# A helical minibinder against a reverse transcriptase zinc-binding domain protein

A phenylalanine projects from a target helix in the middle of this site, where both helices of a 66-residue minibinder meet it. The target is a reverse transcriptase zinc-binding domain-containing protein from Solanaceae. All structures and outcomes here are computed, and none has been checked by experiment.

Target sequence: MISPLKVCIKSLGGEFIKVPWRRLTCNNQGNPKWIFILYLTIHRRLYTMDRLDKWGMHTDQVCALCKQELETHQHLFFSCNIAARIWRKLLQWMCITRNTAGWTEEMDWAISHATGKATQDEVYRMTLAAAVYYVWQERNYRIFQKKERTAEVIIRSIIQEIYCRSSMQPKLAEFIRNFNYYP

Starting binder: MRRRRRSFVEEIKEAFIAVVKDLYEIWPPFARKDGGKDAREAFEEEIKEIGELFKEFIQFVIIYRD

The two are predicted to dock like this:
């Protein structure tokens, strides 16, 4: 039941419809694998347990991260207690004070506040893509690899990757220098 | 220190490979659910759709990146 929102890039004949989220993906300085996973999340095309159930897969629908609620896109990003802890710490690291919620609310906020040309918007988009990617990777790790990482390890990995990628762009590097310390 | 440069193209290929690996890890258990033909056709259709999404993603990122 997920609508294909690919009209913006579907036609080369000038019948493009600019989707409100396009700058979250096409103007994102993150690792392309993060951005592609973000792109799939926007289209609700990740293989969450509710989608796998539609295909007749195993009926254990409980979220592998929190072990308490059913797994959906809305839950994983970022209503889940574990995912929310990761995202809230990243927001704090970026000096952004706000509450977090599910995917619909997070997308609405990102579209309203993080689609501009400002360096802060650029870093937000990178960090959002990384958060989505690492939460999805951890979910797959727990289900298919039987391996776990703590939220703290994941947060440090994301922050380290952002610093590393930003170090090659003086404008980003200077801006991130003003972020909160994360030991 | 152990920083290694990888081209934008290589990183994009990794993104596609990661998604395809996820799909292959989950698919075999249910390929025979309602008579292997229907499940196999659903899998093949999903692979095609992911491929089209990836191609659109590439054009999307290339066209709108600067």
């Amino acid at each position: 039941m997920i609508s294909p929102l690919k009209v913006c890039i579907k036609s080369l004949g000038g019948e493009f419809i600019k989707v409100p989220w396009r700058r979250l993906t096409c103007n994102n300085q993150g690792n392309p694998k993060w951005i592609f996973i973000l792109y799939l999340t926007i289209h609700r095309r990740l293989y969450t347990m509710d989608r796998l159930d539609k295909w007749g897969m195993h009926t254990d629908q409980v979220c592998a991260l929190c072990k308490q609620e059913l797994e959906t896109h809305q839950h994983l990003f970022f209503s889940c207690n574990i995912a929310a802890r990761i995202w809230r710490k990243l927001l704090q690291w970026m000096c952004i004070t706000r509450n977090t919620a599910g995917w619909t609310e997070e997308m609405d906020w990102a579209i309203s506040h993080a689609t501009g040309k400002a360096t802060q918007d650029e870093v937000y988009r990178m960090t959002l893509a990384a958060a989505v990617y690492y939460v999805w990777q951890e979910r797959n790790y727990r289900i298919f690899q039987k391996k776990e990482r703590t939220a703290e390890v994941i947060i440090r990995s994301i922050i380290q990757e952002i610093y590393c990628r930003s170090s090659m762009q003086p404008k980003l590097a200077e801006f991130i220098r003003n972020f909160n310390y994360y030991p | 220190m152990r920083r290694r440069r990888r081209s934008f193209v290589e990183e994009i290929k990794e993104a596609f490979i990661a998604v395809v690996k996820d799909l292959y890890e989950i698919w075999p258990p249910f390929a025979r659910k309602d008579g292997g033909k229907d499940a196999r056709e659903a899998f093949e259709e999903e692979i095609k759709e992911i491929g089209e999404l990836f191609k659109e993603f590439i054009q999307f990122v290339i066209i709108y990146r600067d």

That phenylalanine is target F36. Residues belong to the binder unless marked as the target's, and each variant is built on and compared with the current lead, initially the starting design.

## Helix 2 and the rim of the site

E56F, in helix 2, ranks lower. The glutamate lies against target K6, and with phenylalanine there the binder cannot be placed reliably. A bulky, nonpolar ring may suit this partly polar edge poorly.

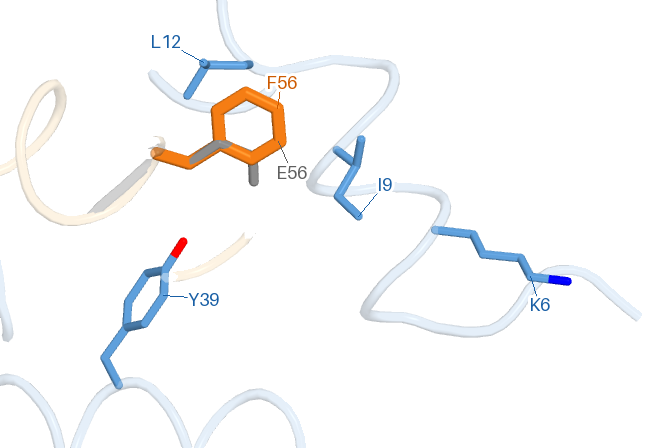
E56F near target K6, I9, L12 and Y39, with the old side chain gray, the new one orange and target residues blue. These views use one predicted model apiece and draw its polar contacts as dashes; a bond that most other predictions lack is treated as absent in the text.

E25D+F30Y+E56S leaves predicted affinity about the same. In helix 1, position 25 gives up only marginal contact, while Y30 trades target W55 for T59, keeps target M57 and hydrogen-bonds to the target H58 backbone. S56 exchanges target K6 for a hydrogen bond to target Y39, so gains and losses may cancel.

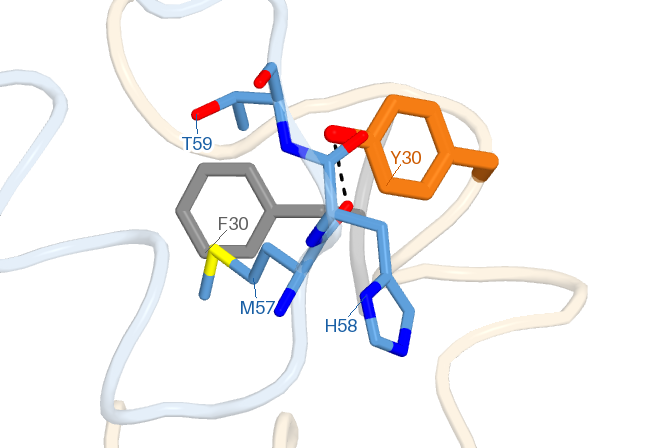
F30Y beside target M57, H58 and T59, with the old binder laid onto the new pose.

I50F+E56W+F57V is predicted to destabilize the complex severely. I50 originally rests on target Y47, and F57 spans target I35, F36 and Y39. No dependable pose remains, perhaps because two side chains grow while a broad hydrophobic contact shrinks.

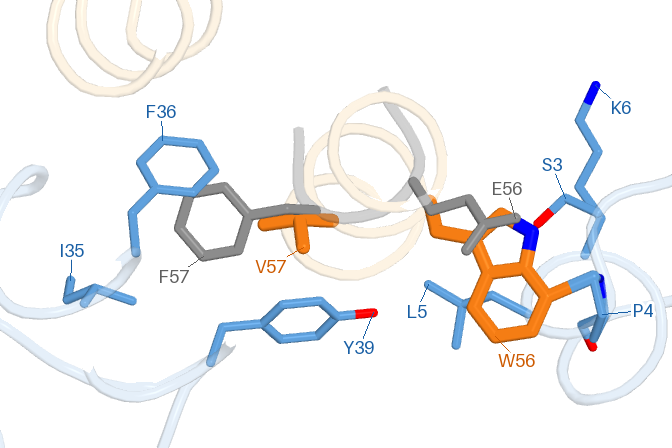
E56W+F57V with target K6, I35, F36 and Y39.

D22N+E25Y ranks level with the current lead. Asparagine keeps the hydrogen bond to target N140 but loses the one to target W136. Y25 finds no lasting partner, and I26 slips off target Y47. The charge at 22 appears dispensable.

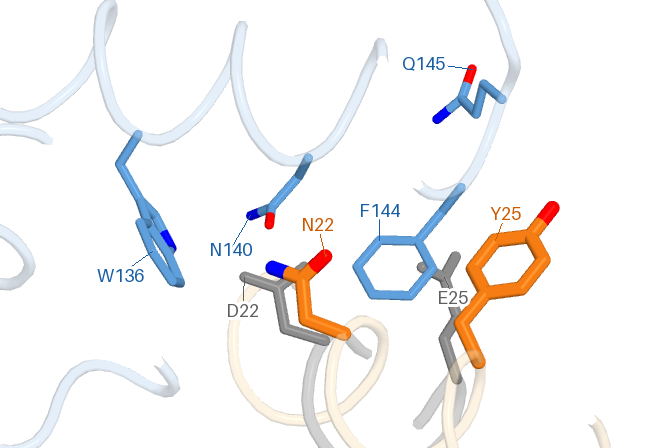
D22N+E25Y near target W136, N140, F144 and Q145.

E56K makes little difference to predicted affinity. The lysine leaves target K6 and grazes target Y39, while Y64 picks up target F16. Since charge reversal is tolerated, the earlier trouble with phenylalanine probably reflects its shape or hydrophobicity.

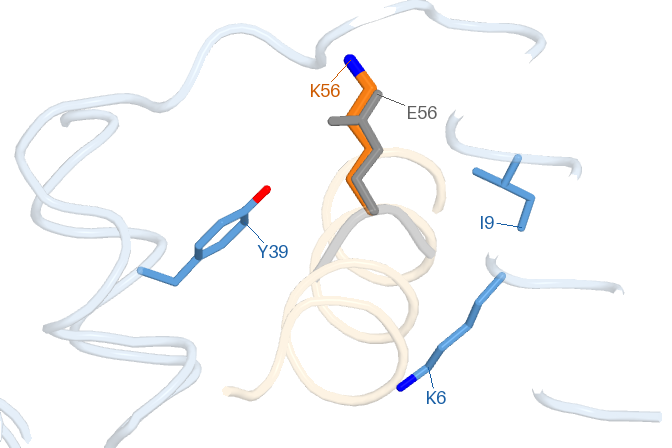
E56K with target K6, I9 and Y39.

## The central face and its charged flanks

With A15W+I26Y+F54Q, predicted affinity decreases sharply. In the current lead, A15 and F54 both meet target F36, and I26 fits among target Y47, L52 and F144. The variant has no trustworthy pose, and either crowding or lost aromatic packing could be responsible.

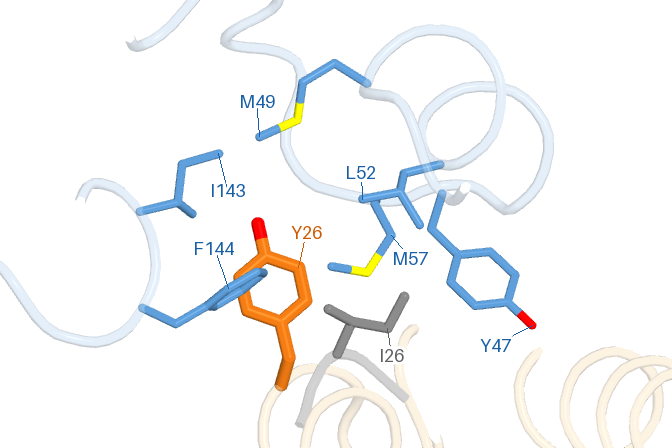
I26Y, laid onto the earlier pose, among target Y47, L52 and F144.

E46N+E56P+F57Y ranks far lower, with its placement uncertain. E46 normally forms salt bridges with target R45 and R51, which a neutral asparagine cannot do. Proline also tends to break helices, and Y57 brings a hydroxyl to a hydrophobic contact, so there are several plausible causes.

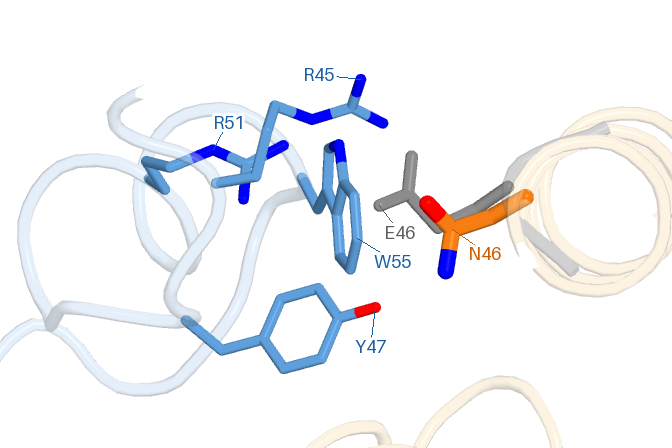
E46N, laid onto the earlier pose, with target R45, Y47, R51 and W55.

E11F+I12V+L53Y is predicted to destabilize the complex. E11 and I12 ordinarily cover target P32, E11 pairs with target R165, and L53 lies against target Y39 and R45. The new rings may not fit, but without a reliable pose that remains a guess.

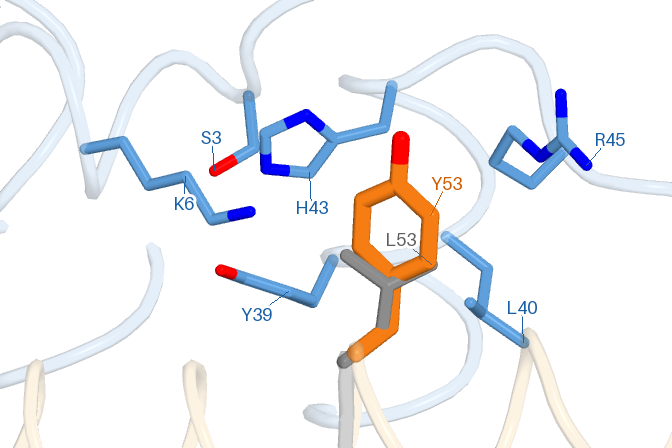
L53Y near target Y39, L40, H43 and R45.

F8L+E56Q+F57E brings a large decrease in predicted affinity and no convincing pose. F8 loses the ring that touches target P32, and position 56 stays polar. A carboxylate facing target I35, F36 and Y39 looks the most costly change, although F57E is not tested alone.

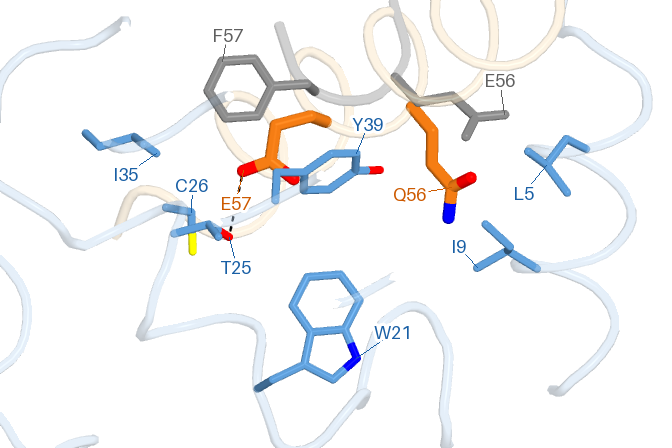
E56Q+F57E with target W21, T25, I35 and Y39.

## Along helix 1

E11I leaves the ranking essentially unchanged. Isoleucine gives up the salt bridge to target R165 but lies against target P32 and K33. Elsewhere, binder F16 gains target F36 and L53 gains target H43, while E46 loses its hydrogen bond to target Y47. Added packing may offset the lost polar contacts.

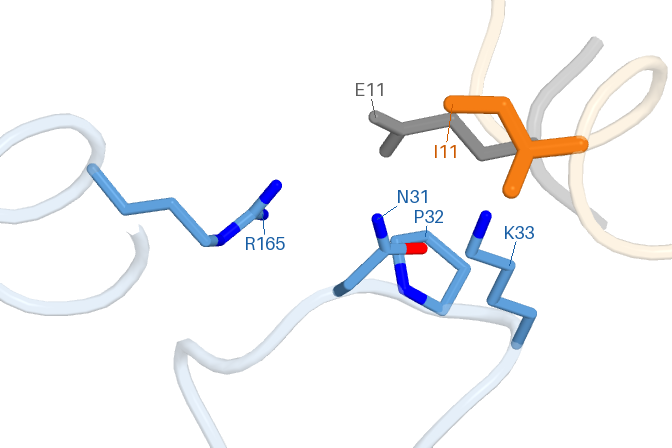
E11I beside target N31, P32, K33 and R165.

F16Y+F30Y is predicted to stabilize the complex and becomes the current lead. Position 16 only brushes target F36 before and after. Ring 30 moves from target W55 and M57 to target M57 and T59, and the E46 hydrogen bond to target Y47 disappears. These contacts do not readily explain the gain.

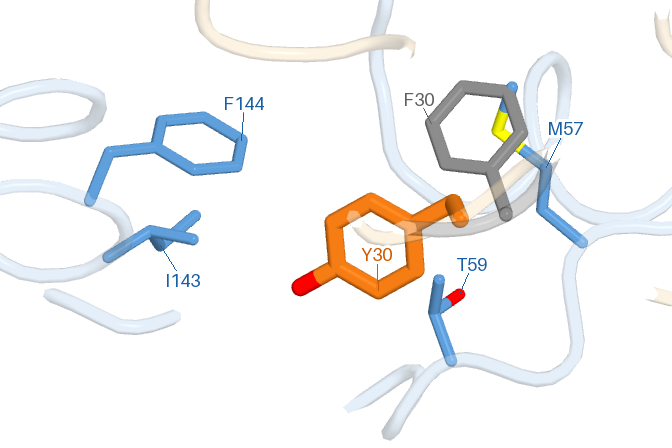
F30Y near target M57, T59, I143 and F144, with the old binder laid onto the new pose.

The reversion Y30F ranks about the same, so Y30 stays. Phenylalanine holds target M57 without reaching target T59, and W27 loses target W55. The hydroxyl at 30 therefore seems unnecessary, which points indirectly to F16Y as the more useful half of the pair.

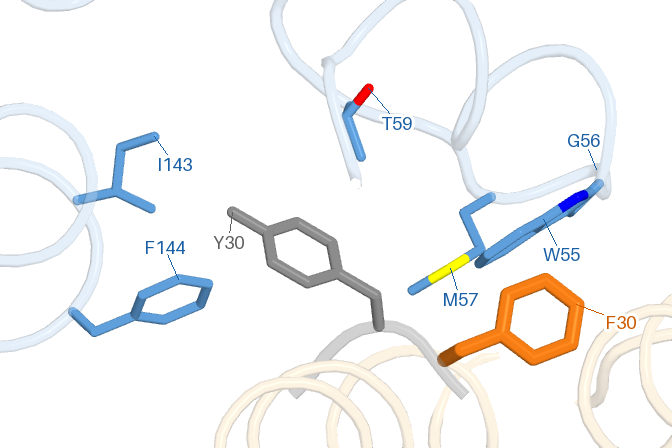
Y30F with target W55, M57 and T59.

Predicted affinity decreases with A15F+A39H+I50Y. Each larger side chain finds new partners: F15 reaches target I37 and Y133, H39 hydrogen-bonds to the target backbone at K54 and G56, and Y50 to that of target R45. However, the binder shifts, pulling V19 off target L40 and Y64 off target C26. The extra bulk seems to cost overall fit.

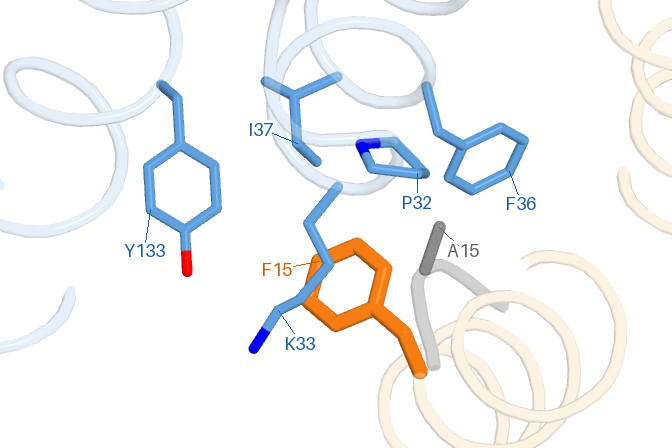
A15F among target K33, F36, I37 and Y133.

## The start of helix 2

D38Q ranks higher and is carried forward. The aspartate has no persistent target contact, whereas the longer glutamine just reaches target K54, W55 and G56. Such light contact is a thin explanation, and glutamine's greater preference for helices may also contribute.

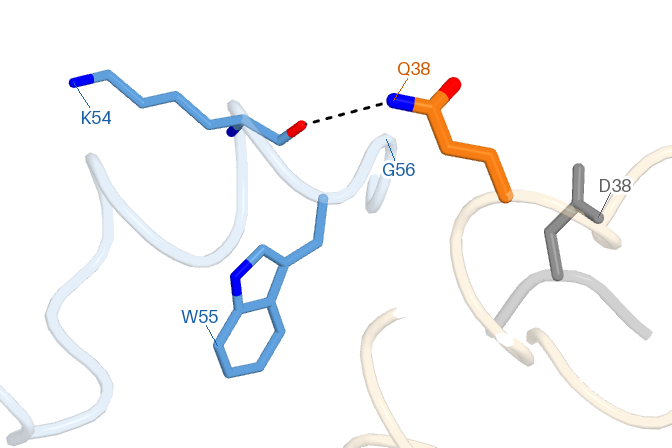
D38Q beside target K54, W55 and G56.

F43H is predicted to destabilize the complex. Unlike the phenylalanine, histidine engages target Y47, through both packing and a hydrogen bond. But the pose moves, D22 loses its own hold on that tyrosine, and E49 loses packing against target R45. The new contact may displace better ones, or F43 may support the binder's fold.

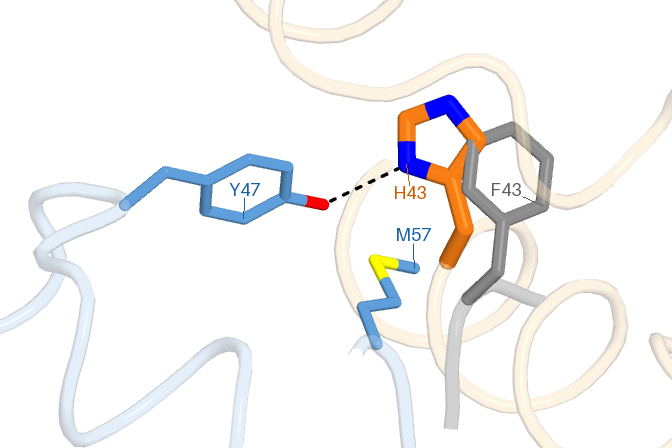
F43H with target Y47 and M57.

## Around target P32 and the outlying contacts

E11R+E25L ranks lower. Arginine stays on target P32 but lacks the hydrogen bond that E11 now makes to target N31, and E56 loses its bond to target Y39. Position 25 skims target F144 either way. Repulsion of R11 by target K33 and R165 is plausible, though the mutations are not separated.

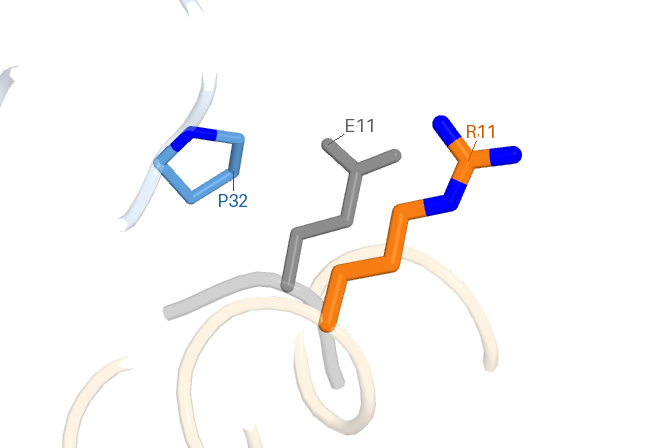
E11R at target P32, with the old binder laid onto the new pose.

With E11L+D22N+F60Q, predicted affinity increases, and all three enter the current lead. L11 keeps target P32, and N22 preserves the packing and hydrogen bond with target Y47. Q60 only grazes target T25 and C26, where the phenylalanine sat. Nearby, F57 exchanges target F36 for T25, I63 reaches target F16, and Y64 gains a backbone hydrogen bond with target N27, although E56 loses its bond to target Y39. Removing the ring may let this end of helix 2 settle, but no single mutation can be credited.

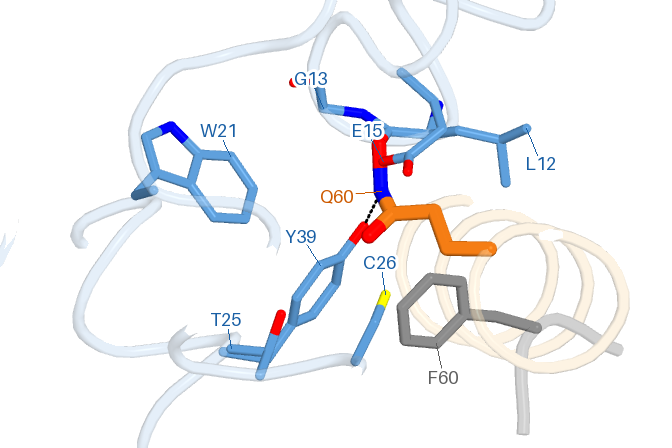
F60Q near target W21, T25, C26 and Y39.

F8Q+D34F decreases predicted affinity. Q8 retains target P32 but loses target I35, while F34, in the connecting loop, finds target H58. The binder shifts, gaining contacts at target Y47 and F144 as A15, F57 and I63 lose target F36, T25 and F16, respectively. The gains apparently fail to repay the lost packing.

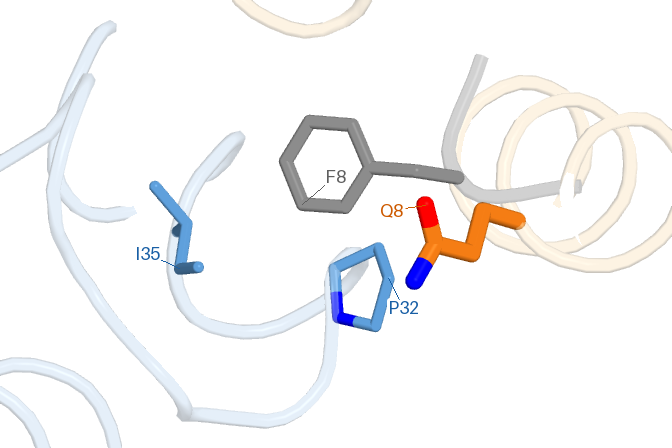
F8Q with target P32 and I35.

## The whole interface

The best design is E11L+F16Y+D22N+F30Y+D38Q+F60Q, which ranks far higher than the start and has a confidently predicted interface.

Final binder: MRRRRRSFVELIKEAYIAVVKNLYEIWPPYARKDGGKQAREAFEEEIKEIGELFKEFIQQVIIYRD

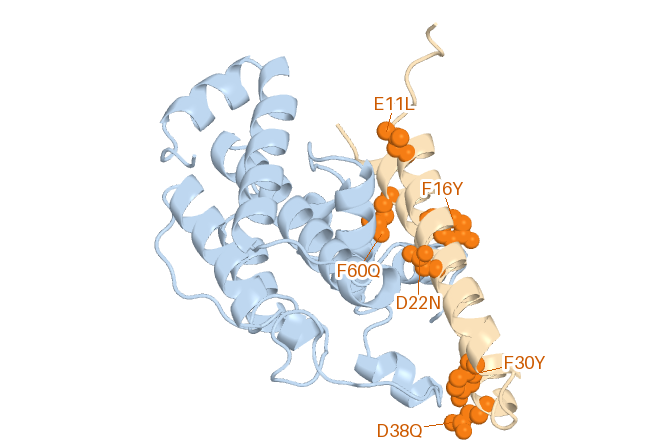
The final complex, with the target pale blue, the binder pale orange and side chains that differ from the start as orange spheres.

The predictions favor a continuous hydrophobic face across both helices. F8, L11 and I12 cover target P32, while a small A15 and the aromatic Y16 and F54 surround target F36. Aliphatic V19, L23, I26 and L53 meet the surface formed by target L40, Y47 and W55. A ring at 57 lies on target I35 and Y39, and either phenylalanine or tyrosine at 30 serves against target M57.

The favored polar contacts are acidic E46 and E49 at the patch formed by target R45 and R51, and asparagine or aspartate at 22 bonded to target Y47. Glutamine is preferred to aspartate at 38, and glutamine at 60 accompanies packing of I63 and Y64 on target F16. Position 56 accepts glutamate, lysine or serine.

The predictions disfavor aromatics at 56 and histidine at 43. On the weaker evidence of combined mutations, they also argue against enlarging 15 or 50, placing arginine at 11, removing the charge at 46, or replacing the phenylalanines at 8 and 57. Here, added contacts that come with a shift of the whole binder are predicted to cost more than they bring.